Nanobody substitutions against a cyanobacterial PIN domain

The target is a PIN domain-containing protein from Cyanophyceae, and the sequence used may be just one domain of it.

Target sequence: MRRVFADTGYWVALLNPKDELHQKARDISKQMDSLYIFTSEMVLAEVLNDFSKRGAFFRQAAIELIESLYNHPNVTVIQQPDYRVWVKQP

Starting nanobody (VHH): EVQLVESGGGLVQPGGSLRLSCVGSGRKYLIDDAGWYRQAPGQEPEFLARISLDLDTKYADSVKGRFTISRDLAKSTVYLQMDYLKPEDTAVYYCNADWLLINVNAWGQGTQVTVSS

The site is mostly helical. It combines nonpolar target residues (L14, L15, M32, F57, F58, L65, L69) with polar ones (H22, R26, K30, E64, S68, N71), while loops contribute P17, K18, H72 and P73. Both chains are numbered sequentially, without an antibody numbering scheme.

All structures and binding effects here come from computation, not experiment. Each trial alters the nanobody and is compared with the reference, the best design up to that point.

1. L55I in CDR2 leaves computed binding about the same. Leucine and isoleucine both lie against target F57, so moving the side chain's branch makes little apparent difference here. The starting design remains the reference.

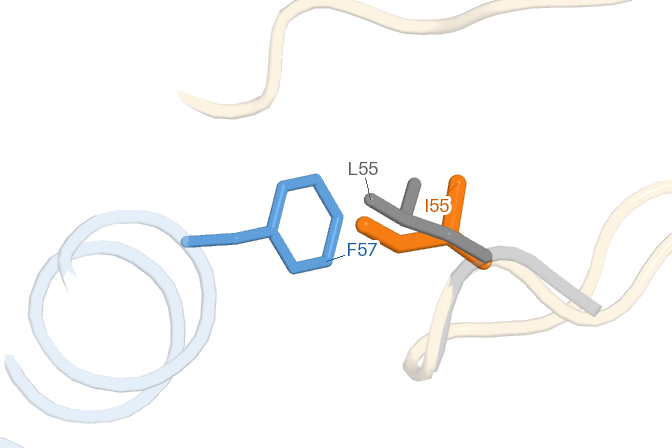
L55I beside target F57, with the old side chain gray, the new one orange and target residues blue. Throughout, dashed lines are the polar contacts of just the one model drawn; the text follows the consensus of the predictions, so the two can differ.

2. With L100F and N103Q in CDR3, computed binding goes down. Binder L100 rests against target L14 and N103 grazes target K30, but the variant cannot be placed reliably. The bulkier phenylalanine may fit poorly beside L14, although either substitution could be responsible. Neither is kept.

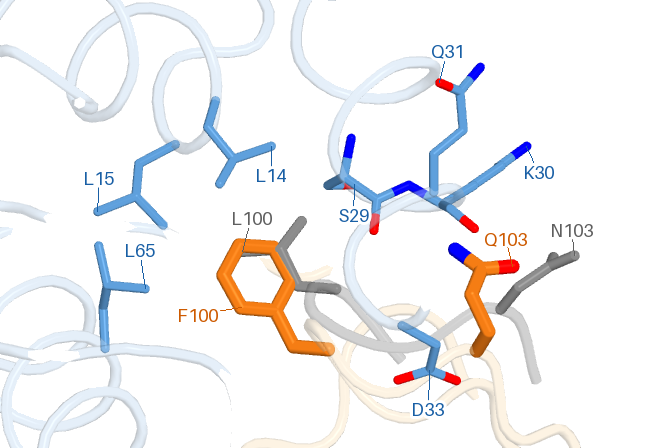
L100F and N103Q near target L14, L15, S29 and K30.

3. K28N in CDR1 and N103D in CDR3 raise computed binding. Binder K28 only brushes target S68 and N71, whereas N28 makes a backbone hydrogen bond to S68. D103 settles against target K30, where a negative charge plausibly suits the lysine, though no salt bridge appears. Binder R27 and Y29 also gain contact with target P73. The pair shares the credit and enters the reference.

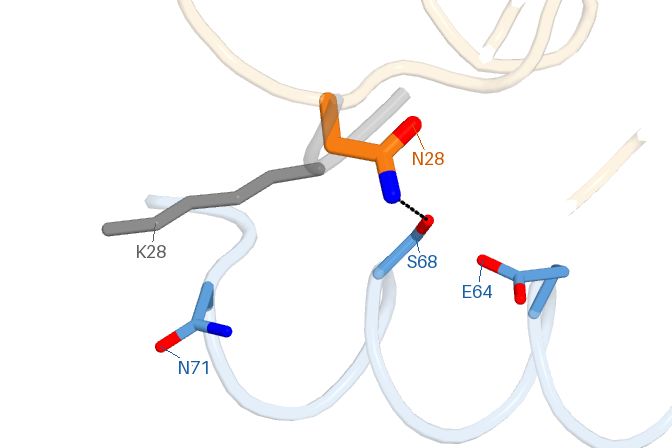
K28N near target E64, S68 and N71.

4. Computed binding falls with D54I in CDR2. Isoleucine preserves the aspartate's contacts with target P17 and F58 but cannot form its salt bridge to target K18, a likely reason for the drop. Binder N28 gains contact with target N71, while binder R27 loses its hold on N71 and P73. D54 stays.

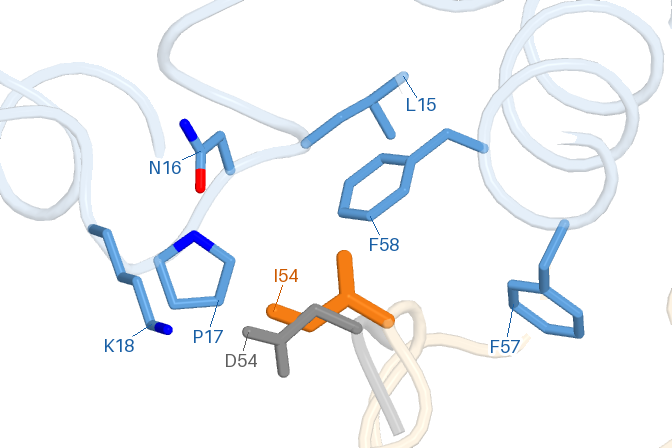
D54I among target P17, K18, F57 and F58.

5. L53P and D56P in CDR2, together with L101Y in CDR3, send computed binding sharply down. In the reference, binder L53 touches target L15, D56 skims target K18, and L101 nestles among target M32, L65, L69 and H72. The variant has no dependable placement. Two prolines could distort CDR2, or tyrosine could crowd the leucine's pocket. All three are discarded.

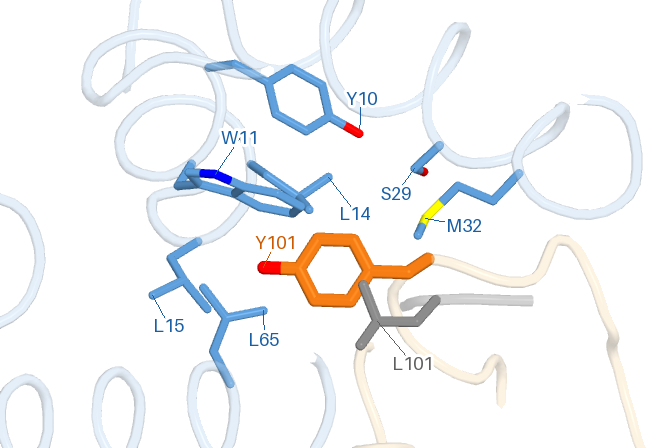
L101Y near target W11, L14, M32 and L65, with the variant laid onto the earlier design's pose.

6. L101N alone brings a large fall in computed binding. The leucine contacts target M32, L65, L69 and H72 and makes a backbone hydrogen bond to H72; with asparagine, no convincing complex emerges. The two side chains are similar in size, which suggests that this largely nonpolar pocket depends on hydrophobic contact. L101 is retained.

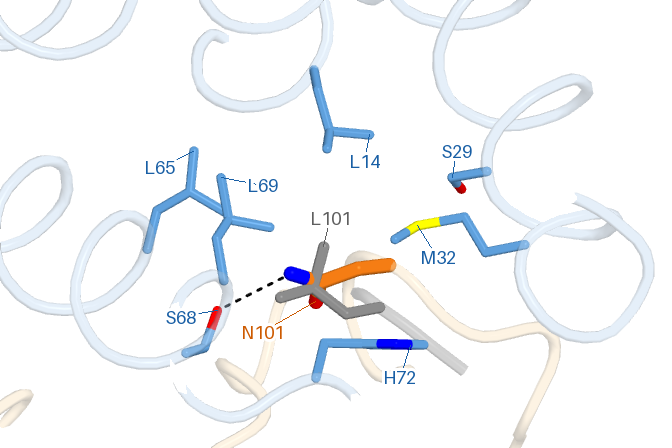
L101N among target M32, L65, L69 and H72.

7. L55I, now made on the reference from trial 3, lowers computed binding. Either side chain touches target F57, so the local contact does not explain the result. Elsewhere, binder D33 gains a salt bridge to target R26, but binder R27 loses its hydrogen bond to the target N71 backbone and Y29 leaves target P73. A substitution that was neutral in one background can cost something in another, and it is not adopted.

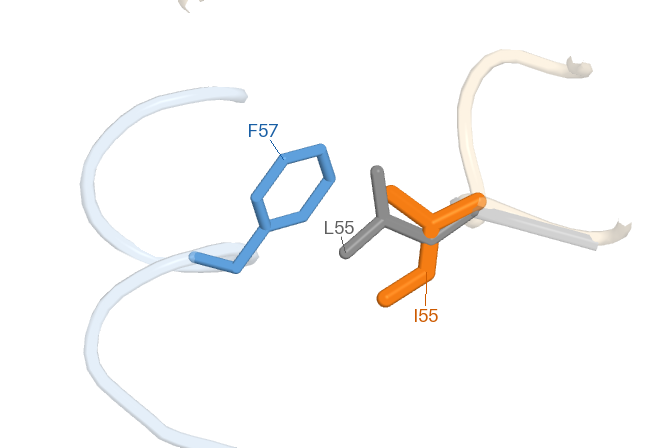
L55I next to target F57.

8. Computed binding goes down with D54V. Like isoleucine, valine keeps contact with target P17 and F58 and gives up the salt bridge to K18. The bond from binder R27 to target N71 and the contact of binder Y29 with target P73 also disappear. A smaller hydrophobic residue seems no better able to replace the charge, so the reference stands.

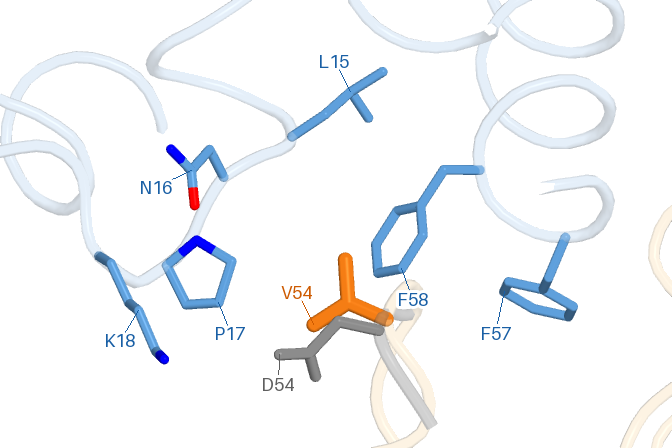
D54V among target P17, K18, F57 and F58.

9. Combining N28R, D54G and L101R cuts computed binding steeply. The original residues supply a backbone hydrogen bond to target S68, the salt bridge to target K18 and the pocket contacts around target L65, respectively. The variant's position is too uncertain to assign new contacts. A charge in the nonpolar pocket and the loss of the aspartate are both plausible causes, and none of the three is kept.

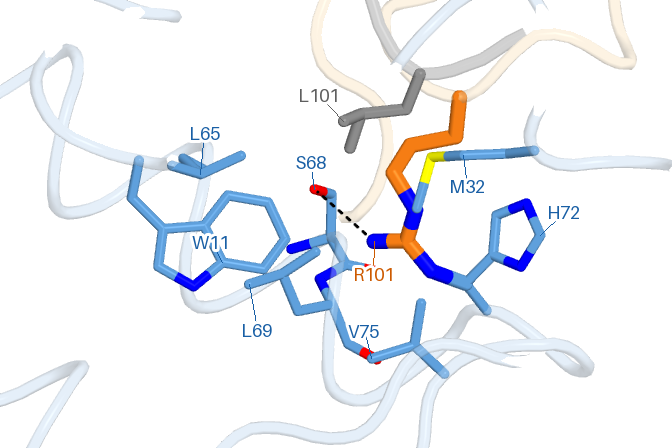
L101R near target M32, L65, L69 and H72.

10. D32Y, L55A and W99Y, one in each CDR, push computed binding up. Binder Y32 trades the aspartate's salt bridge with target R26 for contact with R26 and H22, plus a hydrogen bond to H22. An aromatic ring can lie against both side chains while offering a hydroxyl, which may repay the lost charge. Binder A55 still reaches target F57. Y99 makes a backbone hydrogen bond to target R26, which W99 only grazed. Their separate effects are unknown, and all three join the reference.

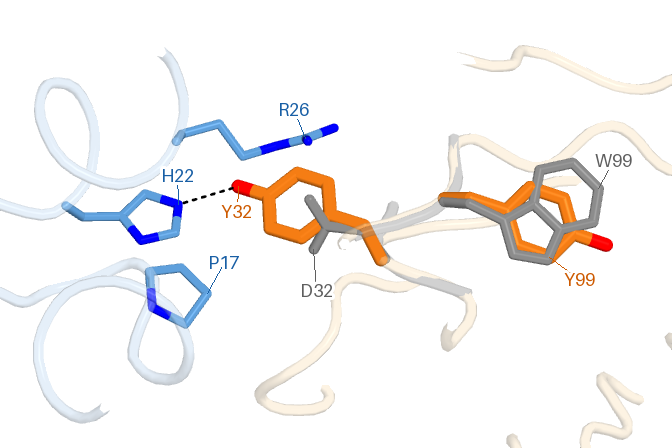
D32Y and W99Y near target P17, H22 and R26.

11. Y29T in CDR1 drives computed binding far down. The tyrosine lies against target H72, but threonine makes no lasting contact with the target, and neighboring binder N28 loses its backbone hydrogen bond to target S68. The ring probably both reaches the histidine and steadies this stretch of CDR1. Y29 stays.

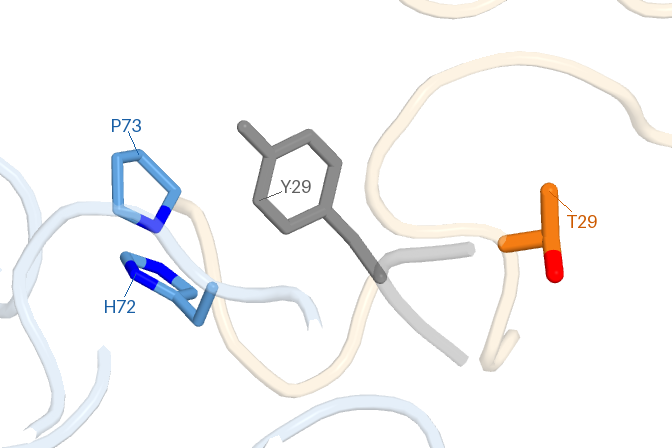
Y29T beside target H72 and P73.

12. Computed binding drops heavily with N28S and L53Y. Binder N28 bonds to target S68 and L53 contacts target L15, while the variant yields no trustworthy arrangement. Tyrosine may be too large for the space by L15, but the serine's part cannot be separated out. Both are dropped.

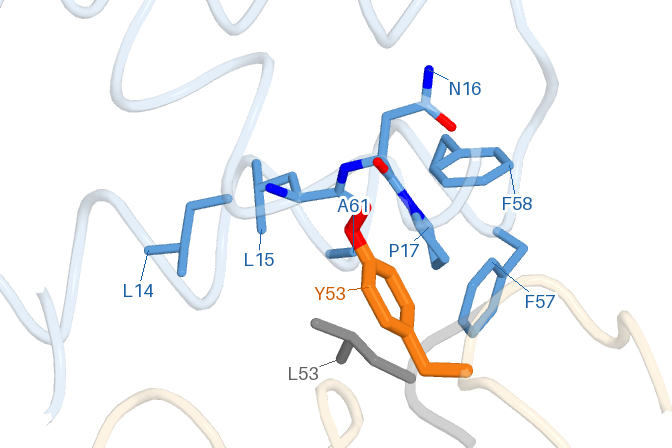
L53Y near target L14, L15, P17, F57 and F58.

13. With L30M in CDR1, computed binding goes up. Methionine touches the same target residues as leucine, E64 and L65, and binder N28 gains a second hydrogen bond to target S68. The flexible, unbranched side chain may let the loop sit more comfortably against this helix. This variant becomes the reference.

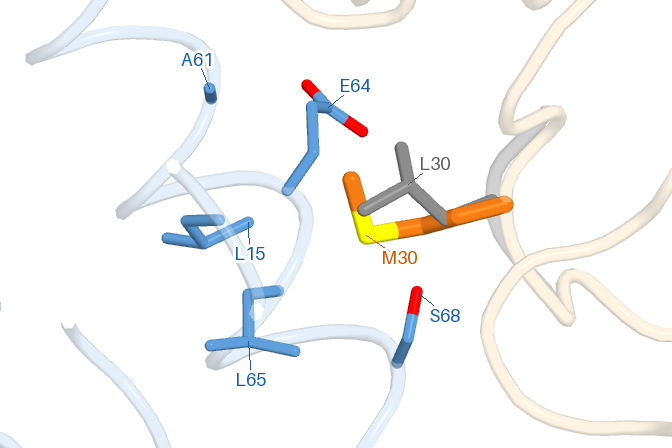
L30M near target A61, E64, L65 and S68.

14. N28Q, S52T and V104E together produce no appreciable change in computed binding. Binder Q28 exchanges the asparagine's hydrogen bonds to target S68 for contact with target N71 and H72. Binder R27 moves the other way, leaving N71 and P73 for a backbone hydrogen bond to S68, which may compensate. Binder L101 loses touch with target L69, and positions 52 and 104 make no consistent target contact before or after. The reference is unchanged.

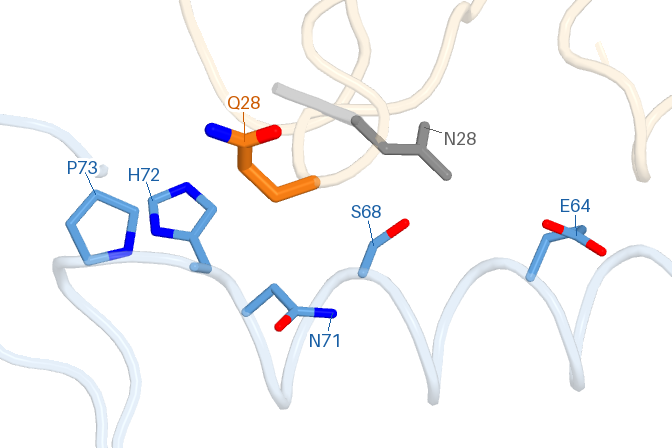
N28Q near target S68, N71, H72 and P73.

15. D54T takes computed binding down. Threonine maintains the contacts with target P17 and F58, but target K18 loses its salt bridges to both binder D54 and D56. A polar but uncharged residue thus fails to replace the aspartate, as the two hydrophobic ones did, pointing again to charge. D54 is kept.

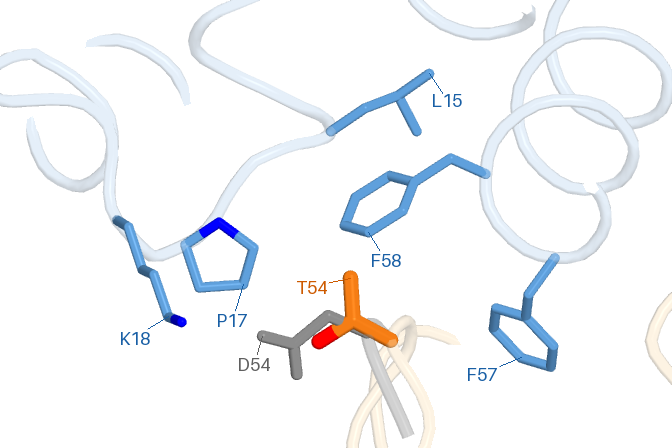
D54T among target P17, K18, F57 and F58.

16. Computed binding holds roughly level with N28Q and S52T, this time without V104E. Binder Q28 again shifts from target S68 to N71 and H72, and T52 stays out of regular contact. Binder R27 gives up target N71 and P73 for a backbone hydrogen bond to S68 and a salt bridge to E64. CDR1 appears to have two comparable ways of meeting this surface. Neither substitution is carried forward.

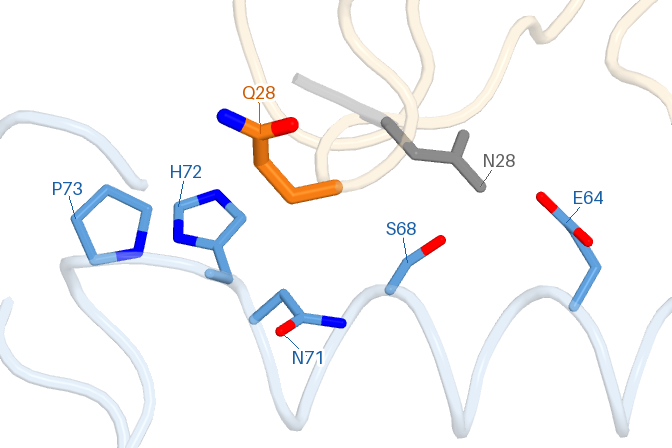
N28Q near target E64, S68, N71 and H72.

The best design overall is that of trial 13, carrying K28N, L30M, D32Y, L55A, W99Y and N103D. Its computed binding is far above that of the start, and its interface is predicted with confidence.

Final sequence: EVQLVESGGGLVQPGGSLRLSCVGSGRNYMIYDAGWYRQAPGQEPEFLARISLDADTKYADSVKGRFTISRDLAKSTVYLQMDYLKPEDTAVYYCNADYLLIDVNAWGQGTQVTVSS

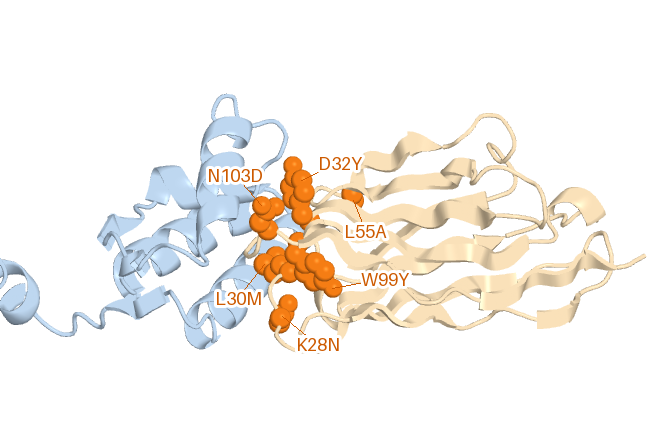
The final complex, with the target pale blue, the binder pale orange and side chains that differ from the start as orange spheres.

The predictions favor three features most clearly, each supported by single substitutions: a hydrophobic leucine at binder 101 among target M32, L65, L69 and H72; an aromatic ring at binder 29 against target H72 and P73; and a negative charge at binder 54 facing target K18. They also prefer methionine to leucine at binder 30, beside target E64 and L65, and accept either asparagine or glutamine at binder 28.

Binder Y32 and Y99 near target R26, A55 at target F57 and D103 at target K30 are favored only as parts of combinations. Binder L53 and L100 cover target L15 and L14, while framework R71, L73 and A74, never varied, meet the surface around target F57 and Q60.

The models argue against a polar residue at binder 101, a small one at 29 and an uncharged one at 54. Aromatic rings at binder 53, 100 or 101 and prolines in CDR2 also warrant caution, though each was tried only alongside other changes.